The target is the putative RNA binding protein YcfA (HicA-like mRNA interferase family) from Alphaproteobacteria.

Target sequence: MRIYLHPILALAQRRAYLYAHNHTGAPRVETNSRKIIKRLEQDGFVLVKVTGSHHKFRKGDRTVTIPHPKKDLPLGTVRNIHKQAGWL

Starting antibody Fv, numbered sequentially along each chain: VH: EVQLVESGGGLVQPGGSLRLSCAASGYDFNLGYMHWVRQAPGKGLEWVGMISPLFGTTRFNPNFKDRFTISADTSKNTAYLQMNSLRAEDTAVYYCATPSPGEPFLAYWGQGTLVTVSS VL: DIQMTQSPSSLSASVGDRVTITCKSSQSLGYKSNGKNDLAWYQQKPGKAPKLLIYWASKLQSGVPSRFSGSGSGTDFTLTISSLQPEDFATYYCQQFYSQPYTFGQGTKVEIK

This is the structural model for those sequences.
């Protein structure tokens, strides 16, 4: 399914639209914790602390905490991780 | 108690390849990053790159990305530096180094292994 | 890439002297969130691996004598040896960990006068 992006949507609204609509057609949101962590590390984040399942990554002033291992993270958790990483 | 032991250095001709090993012990290899740092004779330190052993993610100084690769074998607690298309300017002592948990700074170093690239 | 510039490149000093080495970065190494600076200092003697002395710009690594101190923030950092000892004749390097690639300064050689 082609995702239609209305050209007048604000950048923040467009990002939210793409994130939410991955459930309806071409799901592009990665929910696997191992794959998300690989993306964090490729973006220059480094692991600085592990407490139980929670893995804390840092890049500059950004800190991202992600539960690991998780086959499928809840979508709200994934969205928060993207916000913390600056991917929105 | 952290110990890092590099091996695999030696004499190699220009255009050749060499694989260095870094055997690690005394800490959780999966929770540490492994870095490679080199030092040409009489010169300063140069960061080569790093690997996340648990996730396999590598990061490189752009000067080396196309010729060098870093890998790890978590079952052997060993990191590797594969060097290809070697040049005379790659002659250096190669160190592996790892930070303390929760810190990015390189607290533990091996003693280095010498790579000489010469005709 | 963040460039790290040390000065001086070399210096000669006598035992007991106060020695100051500077390291300047091309970008700030300070985090807004906690004020910490991603800068380390290393000591290296001939034929040996580098040894971590100072981390977070000012924190003394375990086992390092208290005559070593680090200071500075943002782009300007200083390593000070308050009273130089015979075992302190070495080359000193700064390194930033703020942004990859994690670059070093070019080194400062401290020699006996």
């Amino acid at each position: 399914m082609r995702i239609y992006l209305h050209p007048i949507l604000a950048l923040a609204q467009r990002r939210a639209y793409l994130y939410a609509h991955n459930h309806t057609g071409a799901p592009r949101v990665e929910t696997n914790s191992r794959k998300i962590i690989k993306r964090l590390e490729q973006d220059g984040f480094v692991l600085v602390k592990v407490t139980g399942s929670h893995h804390k990554f840092r890049k500059g002033d950004r800190t991202v905490t992600i539960p690991h291992p998780k086959k499928d993270l809840p979508l709200g958790t994934v969205r928060n991780i993207h916000k913390q990483a600056g991917w929105l | 108690e952290v110990q890092l032991v590099e091996s695999g250095g030696g004499l190699v001709q220009p255009g050749g390849s060499l694989r260095l090993s870094c055997a690690a012990s005394g800490y959780d290899f999966n929770l540490g990053y492994m870095h490679w740092v080199r030092q040409a004779p009489g010169k300063g330190l140069e960061w080569v790159g790093m690997i996340s052993p648990l996730f396999g993610t590598t990061r490189f100084n752009p000067n080396f990305k196309d010729r060098f690769t870093i890998s790890a074998d978590t079952s052997k607690n060993t990191a590797y530096l594969q060097m290809n298309s070697l040049r005379a300017e790659d002659t250096a002592v190669y160190y592996c180094a790892t930070p303390s948990p929760g810190e990015p700074f390189l607290a533990y170093w091996g003693q280095g292994t010498l790579v000489t690239v010469s005709s | 890439d963040i460039q790290m510039t040390q000065s001086p490149s070399s210096l000669s000093a006598s035992v007991g002297d106060r020695v100051t080495i500077t390291c300047k970065s091309s970008q700030s190494l300070g985090y807004k969130s906690n004020g910490k600076n991603d800068l380390a200092w290393y000591q290296q003697k001939p034929g040996k691996a580098p040894k971590l002395l100072i981390y977070w710009a000012s924190k003394l690594q375990s086992g390092v004598p208290s005559r070593f101190s680090g200071s500075g923030s943002g782009t300007d950092f200083t390593l000070t040896i308050s009273s130089l000892q015979p075992e302190d004749f070495a080359t000193y390097y700064c390194q930033q960990f703020y942004s990859q690639p994690y670059t070093f300064g070019q080194g400062t050689k401290v020699e006996i006068k």

All structures and binding effects described here come from computation rather than measurement.

The first mutant changes P to R at heavy-chain position 99, in CDR-H3, where the proline has no stable contact with the target. The substitution pushes predicted binding upward. Heavy-chain R99 forms a hydrogen bond to the backbone of target L47, probably because its long side chain carries a donor to a strand that proline cannot engage. This mutant becomes the template, the best design so far, on which further substitutions are made.

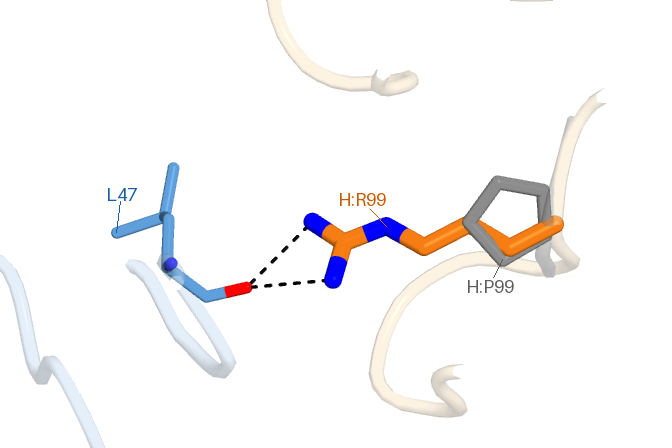
P to R at heavy-chain position 99 beside target L47, with the old side chain gray, the new one orange and the target blue. Each close-up shows one of several predicted models, with close polar atoms joined by dashes; a bond that most other predictions lack is treated as absent in the text.

Also in CDR-H3, P to N at heavy-chain position 101 replaces another proline with no lasting target contact. This mutant is predicted to be affinity-enhancing and becomes the template. The asparagine has no lasting contact either, so the interface does not explain the gain. A change in the loop's preferred shape is one possibility.

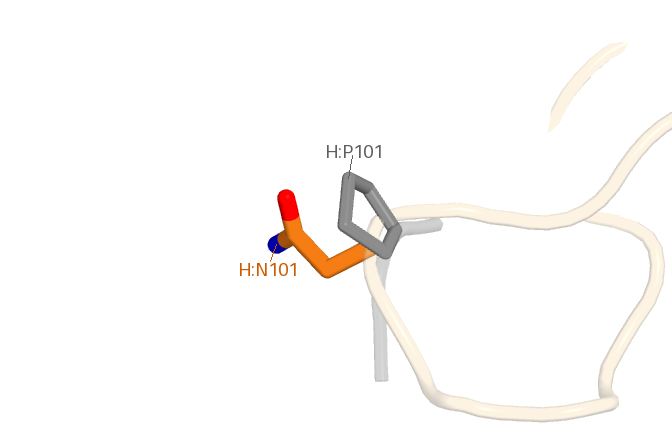
P to N at heavy-chain position 101, with no target residue near enough to draw.

E to S at heavy-chain position 103 removes a CDR-H3 charge that has no regular partner on the target. With serine present, the binder's hold is expected to loosen, and the template keeps glutamate. Serine finds no partner either, which suggests an indirect effect on the loop or its electrostatics.

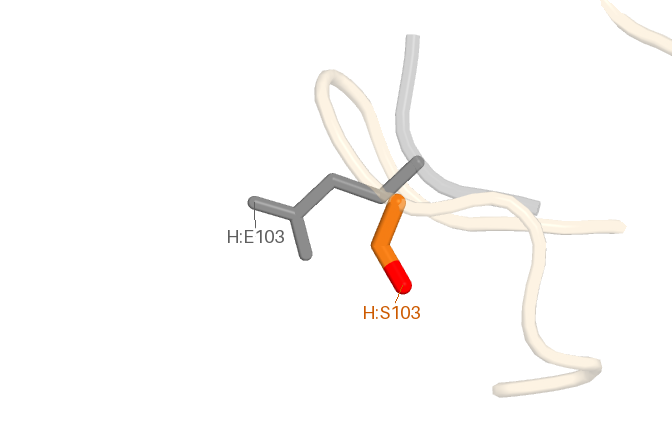
E to S at heavy-chain position 103, with no target residue in drawing range.

In CDR-H2, S to E at heavy-chain position 52 replaces a hydrogen-bond partner of target E41, a helix residue. The mutant is predicted to bind far more weakly than the template and is set aside. No reliable pose emerges. The likely reason is that a larger, negatively charged side chain now faces the target's carboxylate where a small hydroxyl used to fit.

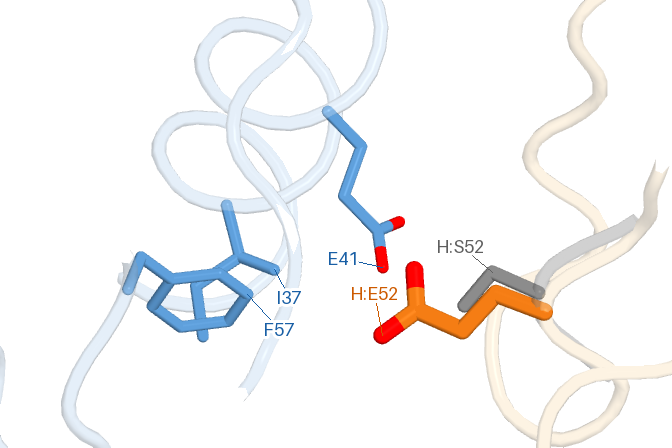
S to E at heavy-chain position 52, overlaid on the template's pose, with target I37, E41 and F57.

Nearby, T to W at heavy-chain position 57 replaces a threonine that hydrogen-bonds to target E41 and rests against target E41 and Q42. The substitution drives computed binding sharply downward, and threonine stays. The complex cannot be modelled with confidence. An indole is probably too bulky for this spot on the helix, and the hydroxyl is lost as well.

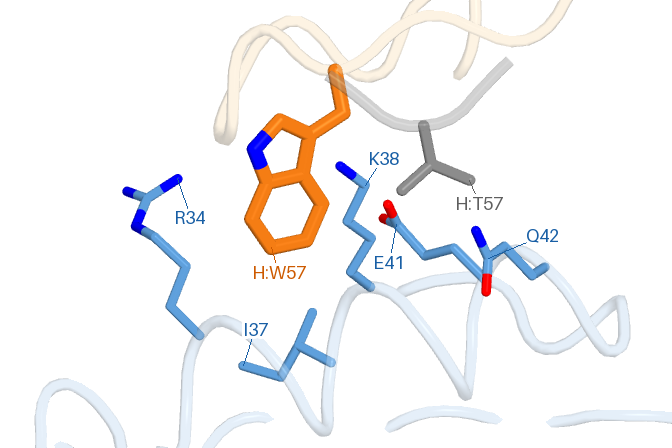
T to W at heavy-chain position 57, with target R34, I37, K38, E41 and Q42.

In CDR-L1, Y to K at light-chain position 31 exchanges a ring that lies against target R58, G60 and D61. This mutant is predicted to be strongly affinity-lowering and is not kept. The lysine touches only target D61. A flexible chain probably covers this surface less well than a flat ring, and its charge may be unwelcome near target R58.

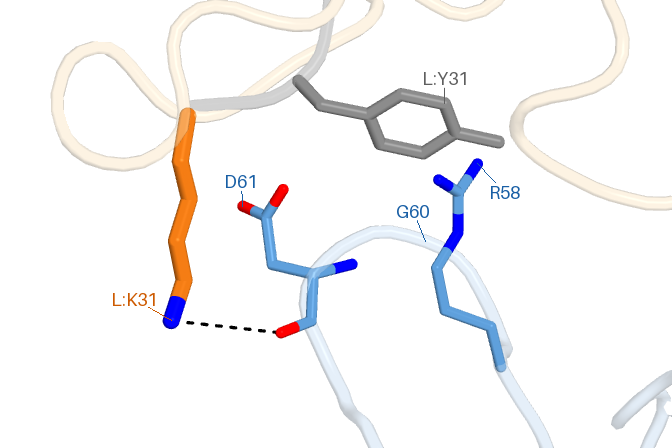
Y to K at light-chain position 31, with target R58, G60 and D61.

The next mutant combines L to E at heavy-chain position 54, G to D at heavy-chain position 56 and Y to W at light-chain position 98. In the template, the CDR-H2 leucine makes a backbone hydrogen bond to target R34, while the glycine and the CDR-L3 tyrosine have no persistent contacts. Provided these substitutions are present together, the modelled hold on the target tightens, and all are carried into the template.

Heavy-chain E54 keeps the backbone bond and adds a salt bridge to target R34, and heavy-chain D56 gains a backbone hydrogen bond to target K38. Light-chain W98 covers target G60 and D61, although target D61 loses its packing with light-chain Y31 and its backbone bond from light-chain S33. Acidic residues plausibly suit the basic stretch of the helix, and a larger ring may reach the target loop better, but no single substitution can be credited.

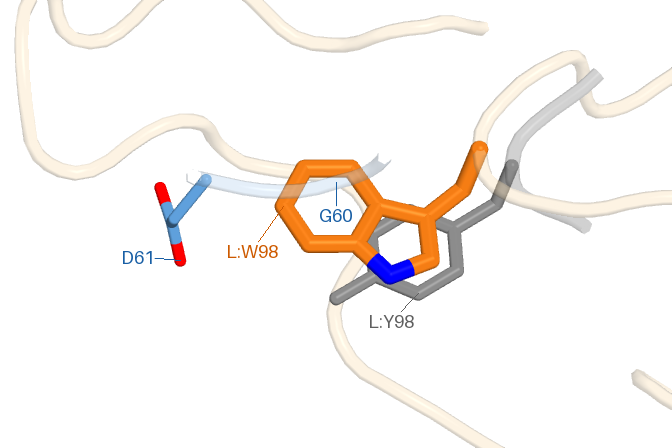
Y to W at light-chain position 98, with target G60 and D61.

Another combination changes R to M at heavy-chain position 99, Y to S at light-chain position 31 and K to S at light-chain position 32. The arginine bonds to the backbone of target L47, the tyrosine lies on target R58 and G60, and the lysine meets target D61 through packing and a backbone hydrogen bond. The mutant is computed to bind more weakly than the template and is dropped.

Methionine has no stable contact, and heavy-chain F55 and D56 lose their backbone bonds to target K38, although the phenylalanine now packs there. The serines hydrogen-bond to target D61, and light-chain W98 gains a backbone bond to target G60. These gains apparently fail to offset the losses, whose separate costs are unresolved.

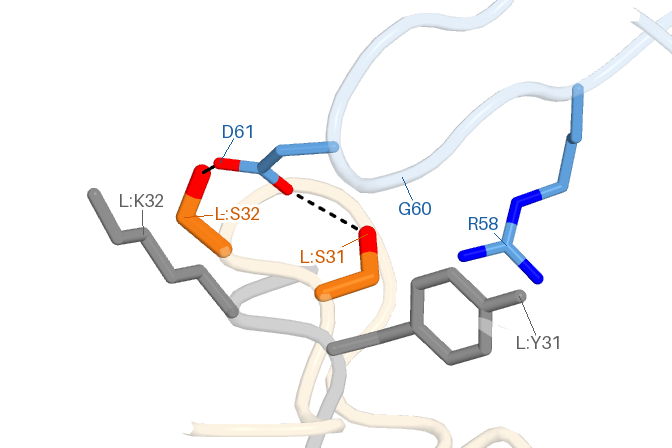
Y to S at light-chain position 31 and K to S at light-chain position 32, with target R58, G60 and D61.

N to D at light-chain position 34 alters a CDR-L1 residue that only grazes target R58. The substitution moves predicted binding downward, so the template is unchanged. Aspartate forms neither a salt bridge nor any other lasting contact, and the loss of so faint a touch does not clearly explain the result.

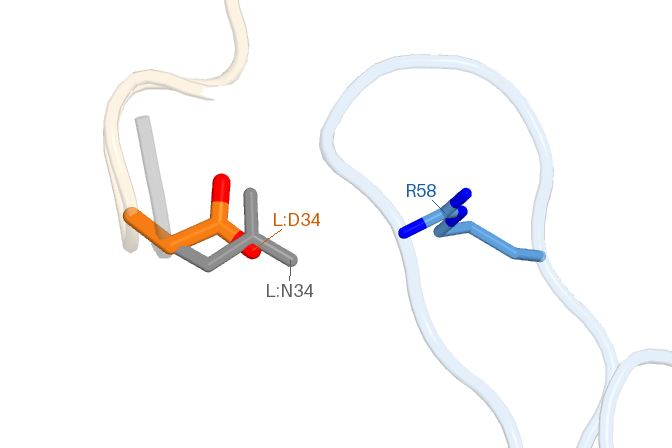
N to D at light-chain position 34, with target R58.

E to S at heavy-chain position 103 is next combined with K to S at light-chain position 32 and D to G at light-chain position 38. Of the old residues, only the lysine consistently touches the target, at D61. The prediction classes this mutant as affinity-lowering, and it is not adopted.

Light-chain S32 keeps the backbone bond to target D61 and trades packing for a further hydrogen bond, while the other new residues remain unengaged. Heavy-chain M50 gains packing with target V46 and light-chain W98 a backbone bond with target G60, but heavy-chain D56 releases target K38. The heavy-chain substitution is unfavorable alone and may account for some of the decline.

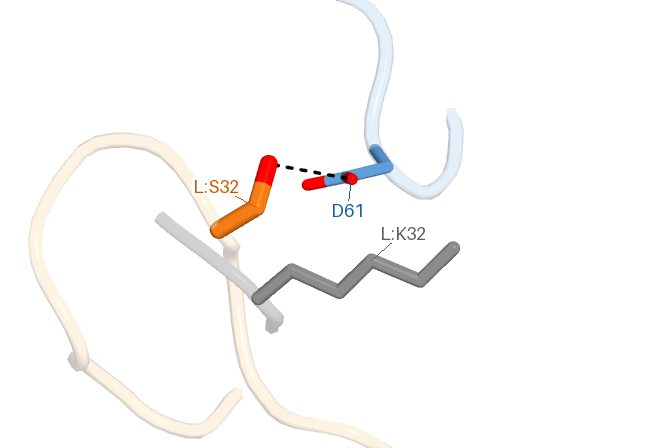
K to S at light-chain position 32, with target D61.

The following mutant changes F to R at heavy-chain position 55, N to W at light-chain position 34 and W to H at light-chain position 98. The phenylalanine sits against target R34, I37, E41 and H68 and makes a backbone bond to target K38. The asparagine brushes target R58, and the original tryptophan covers target G60 and D61. With these substitutions present, the hold is expected to loosen greatly, and the template stands.

Heavy-chain R55 stays on the helix and forms a salt bridge with target E41 but leaves target H68. Light-chain W34 rests on target R58, and light-chain H98 engages target G60. Despite some added packing elsewhere, heavy-chain S52 loses its bond to target E41, heavy-chain E54 its salt bridge to target R34, and light-chain K32 its backbone bond to target D61. The arginine may disrupt the existing polar network, though its effect is not isolated.

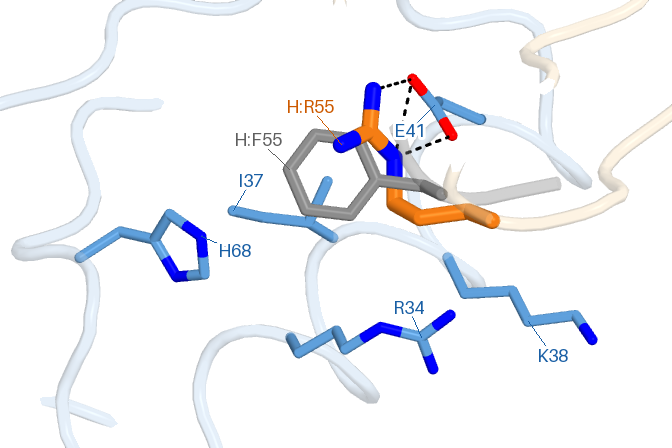
F to R at heavy-chain position 55, with target R34, I37, K38, E41 and H68.

In CDR-L3, Q to L at light-chain position 100 replaces a residue in marginal contact with target G44 and V46. This mutant is modelled as binding much more weakly than the template and is discarded. Leucine packs against target V46, but heavy-chain D56 and R59 lose their hydrogen bonds to target K38 and Q42, respectively, and light-chain Y31 leaves target G60. The branched, nonpolar side chain may shift how the whole Fv sits.

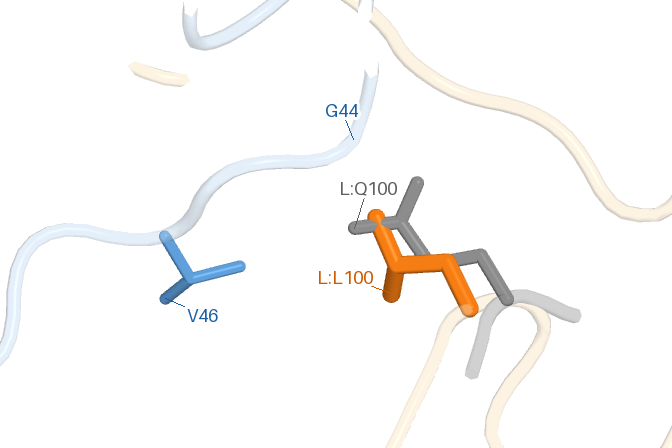
Q to L at light-chain position 100, with target G44 and V46.

R to K at heavy-chain position 99 exchanges the side chain that bonds to the backbone of target L47. The substitution sends predicted binding steeply downward, and arginine is retained. Lysine scarcely reaches target L47, and heavy-chain F55 and D56 lose their backbone bonds to target K38. Positive charge alone seems insufficient without the reach and geometry of the guanidinium group.

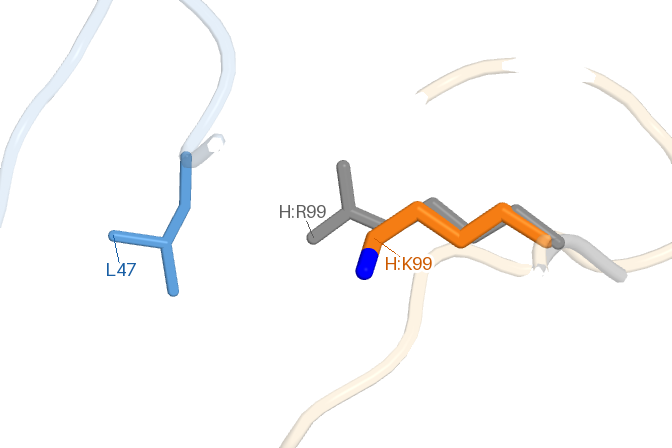
R to K at heavy-chain position 99, with target L47.

R to M at heavy-chain position 99, now on its own, replaces the same partner of target L47. The mutant is computed to be strongly affinity-lowering and is not kept. Methionine makes no stable contact, the same backbone bonds to target K38 disappear, and so does the salt bridge between heavy-chain E54 and target R34. Its side chain has no donor, and together with the lysine result this suggests that arginine helps seat CDR-H2 as well.

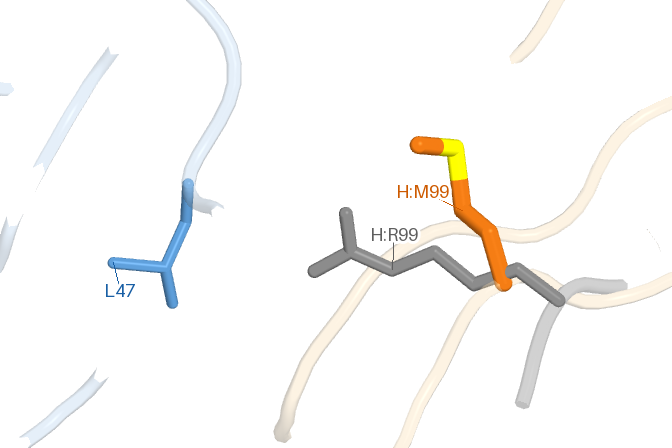
R to M at heavy-chain position 99, with target L47.

F to E at heavy-chain position 55 replaces the ring lying against target R34, I37, E41 and H68. With glutamate present, the predicted hold loosens greatly, so phenylalanine stays. No dependable pose is obtained. Losing nonpolar cover for target I37 while bringing a negative charge near target E41 is the probable cause.

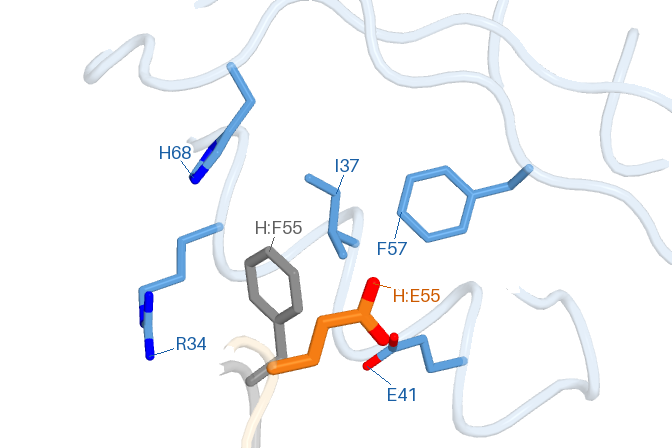
F to E at heavy-chain position 55, overlaid on the template's pose, with target R34, I37, E41, F57 and H68.

S to I at light-chain position 99 changes a CDR-L3 residue with no regular target contact. This mutant is predicted to bind about as strongly as the template, which is left as it is. Isoleucine leans on target K59, light-chain K32 gains a salt bridge to target D61, and light-chain W98 and Q100 add contacts with target G60 and G44, respectively. Heavy-chain D56 loses its bond to target K38, so gains and losses may cancel.

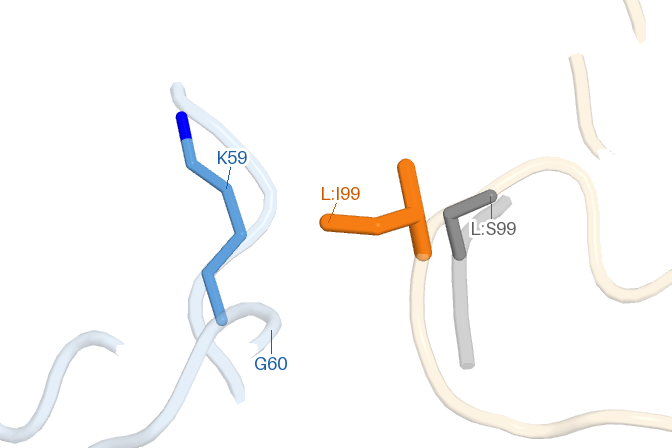
S to I at light-chain position 99, with target K59 and G60.

The best design overall carries the heavy-chain substitutions L to E at position 54, G to D at 56, P to R at 99 and P to N at 101, together with Y to W at light-chain position 98. It is predicted to bind far better than the starting Fv, and its interface is modelled with confidence.

Final sequence: VH: EVQLVESGGGLVQPGGSLRLSCAASGYDFNLGYMHWVRQAPGKGLEWVGMISPEFDTTRFNPNFKDRFTISADTSKNTAYLQMNSLRAEDTAVYYCATRSNGEPFLAYWGQGTLVTVSS VL: DIQMTQSPSSLSASVGDRVTITCKSSQSLGYKSNGKNDLAWYQQKPGKAPKLLIYWASKLQSGVPSRFSGSGSGTDFTLTISSLQPEDFATYYCQQFWSQPYTFGQGTKVEIK

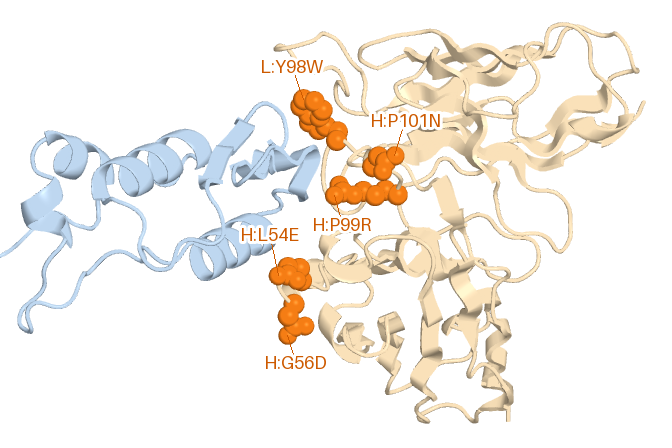
The whole final complex, with the target pale blue, the binder pale orange and the side chains that differ from the start as orange spheres.

The predictions favor a binder that surrounds target E41 with hydroxyl groups, from heavy-chain Y33, S52 and T57, and lays an aromatic ring, heavy-chain F55, along the same helix. Heavy-chain R59 holds target Q42. On the adjacent strand, heavy-chain Y33 covers target V46 and L47, and arginine is clearly preferred at heavy-chain position 99 for bonding to the backbone. Around target R58, G60 and D61, the favored arrangement has rings at light-chain positions 31 and 98 and a backbone bond from light-chain position 32. Acidic residues at heavy-chain positions 54 and 56 and light-chain W98 are supported as a set.

The predictions disfavor acids at heavy-chain positions 52 and 55, a bulky ring at heavy-chain position 57, lysine or methionine at heavy-chain position 99, and lysine at light-chain position 31. They also favor keeping heavy-chain N101 and E103 and light-chain N34 and Q100, which influence computed binding despite having little or no contact with the target.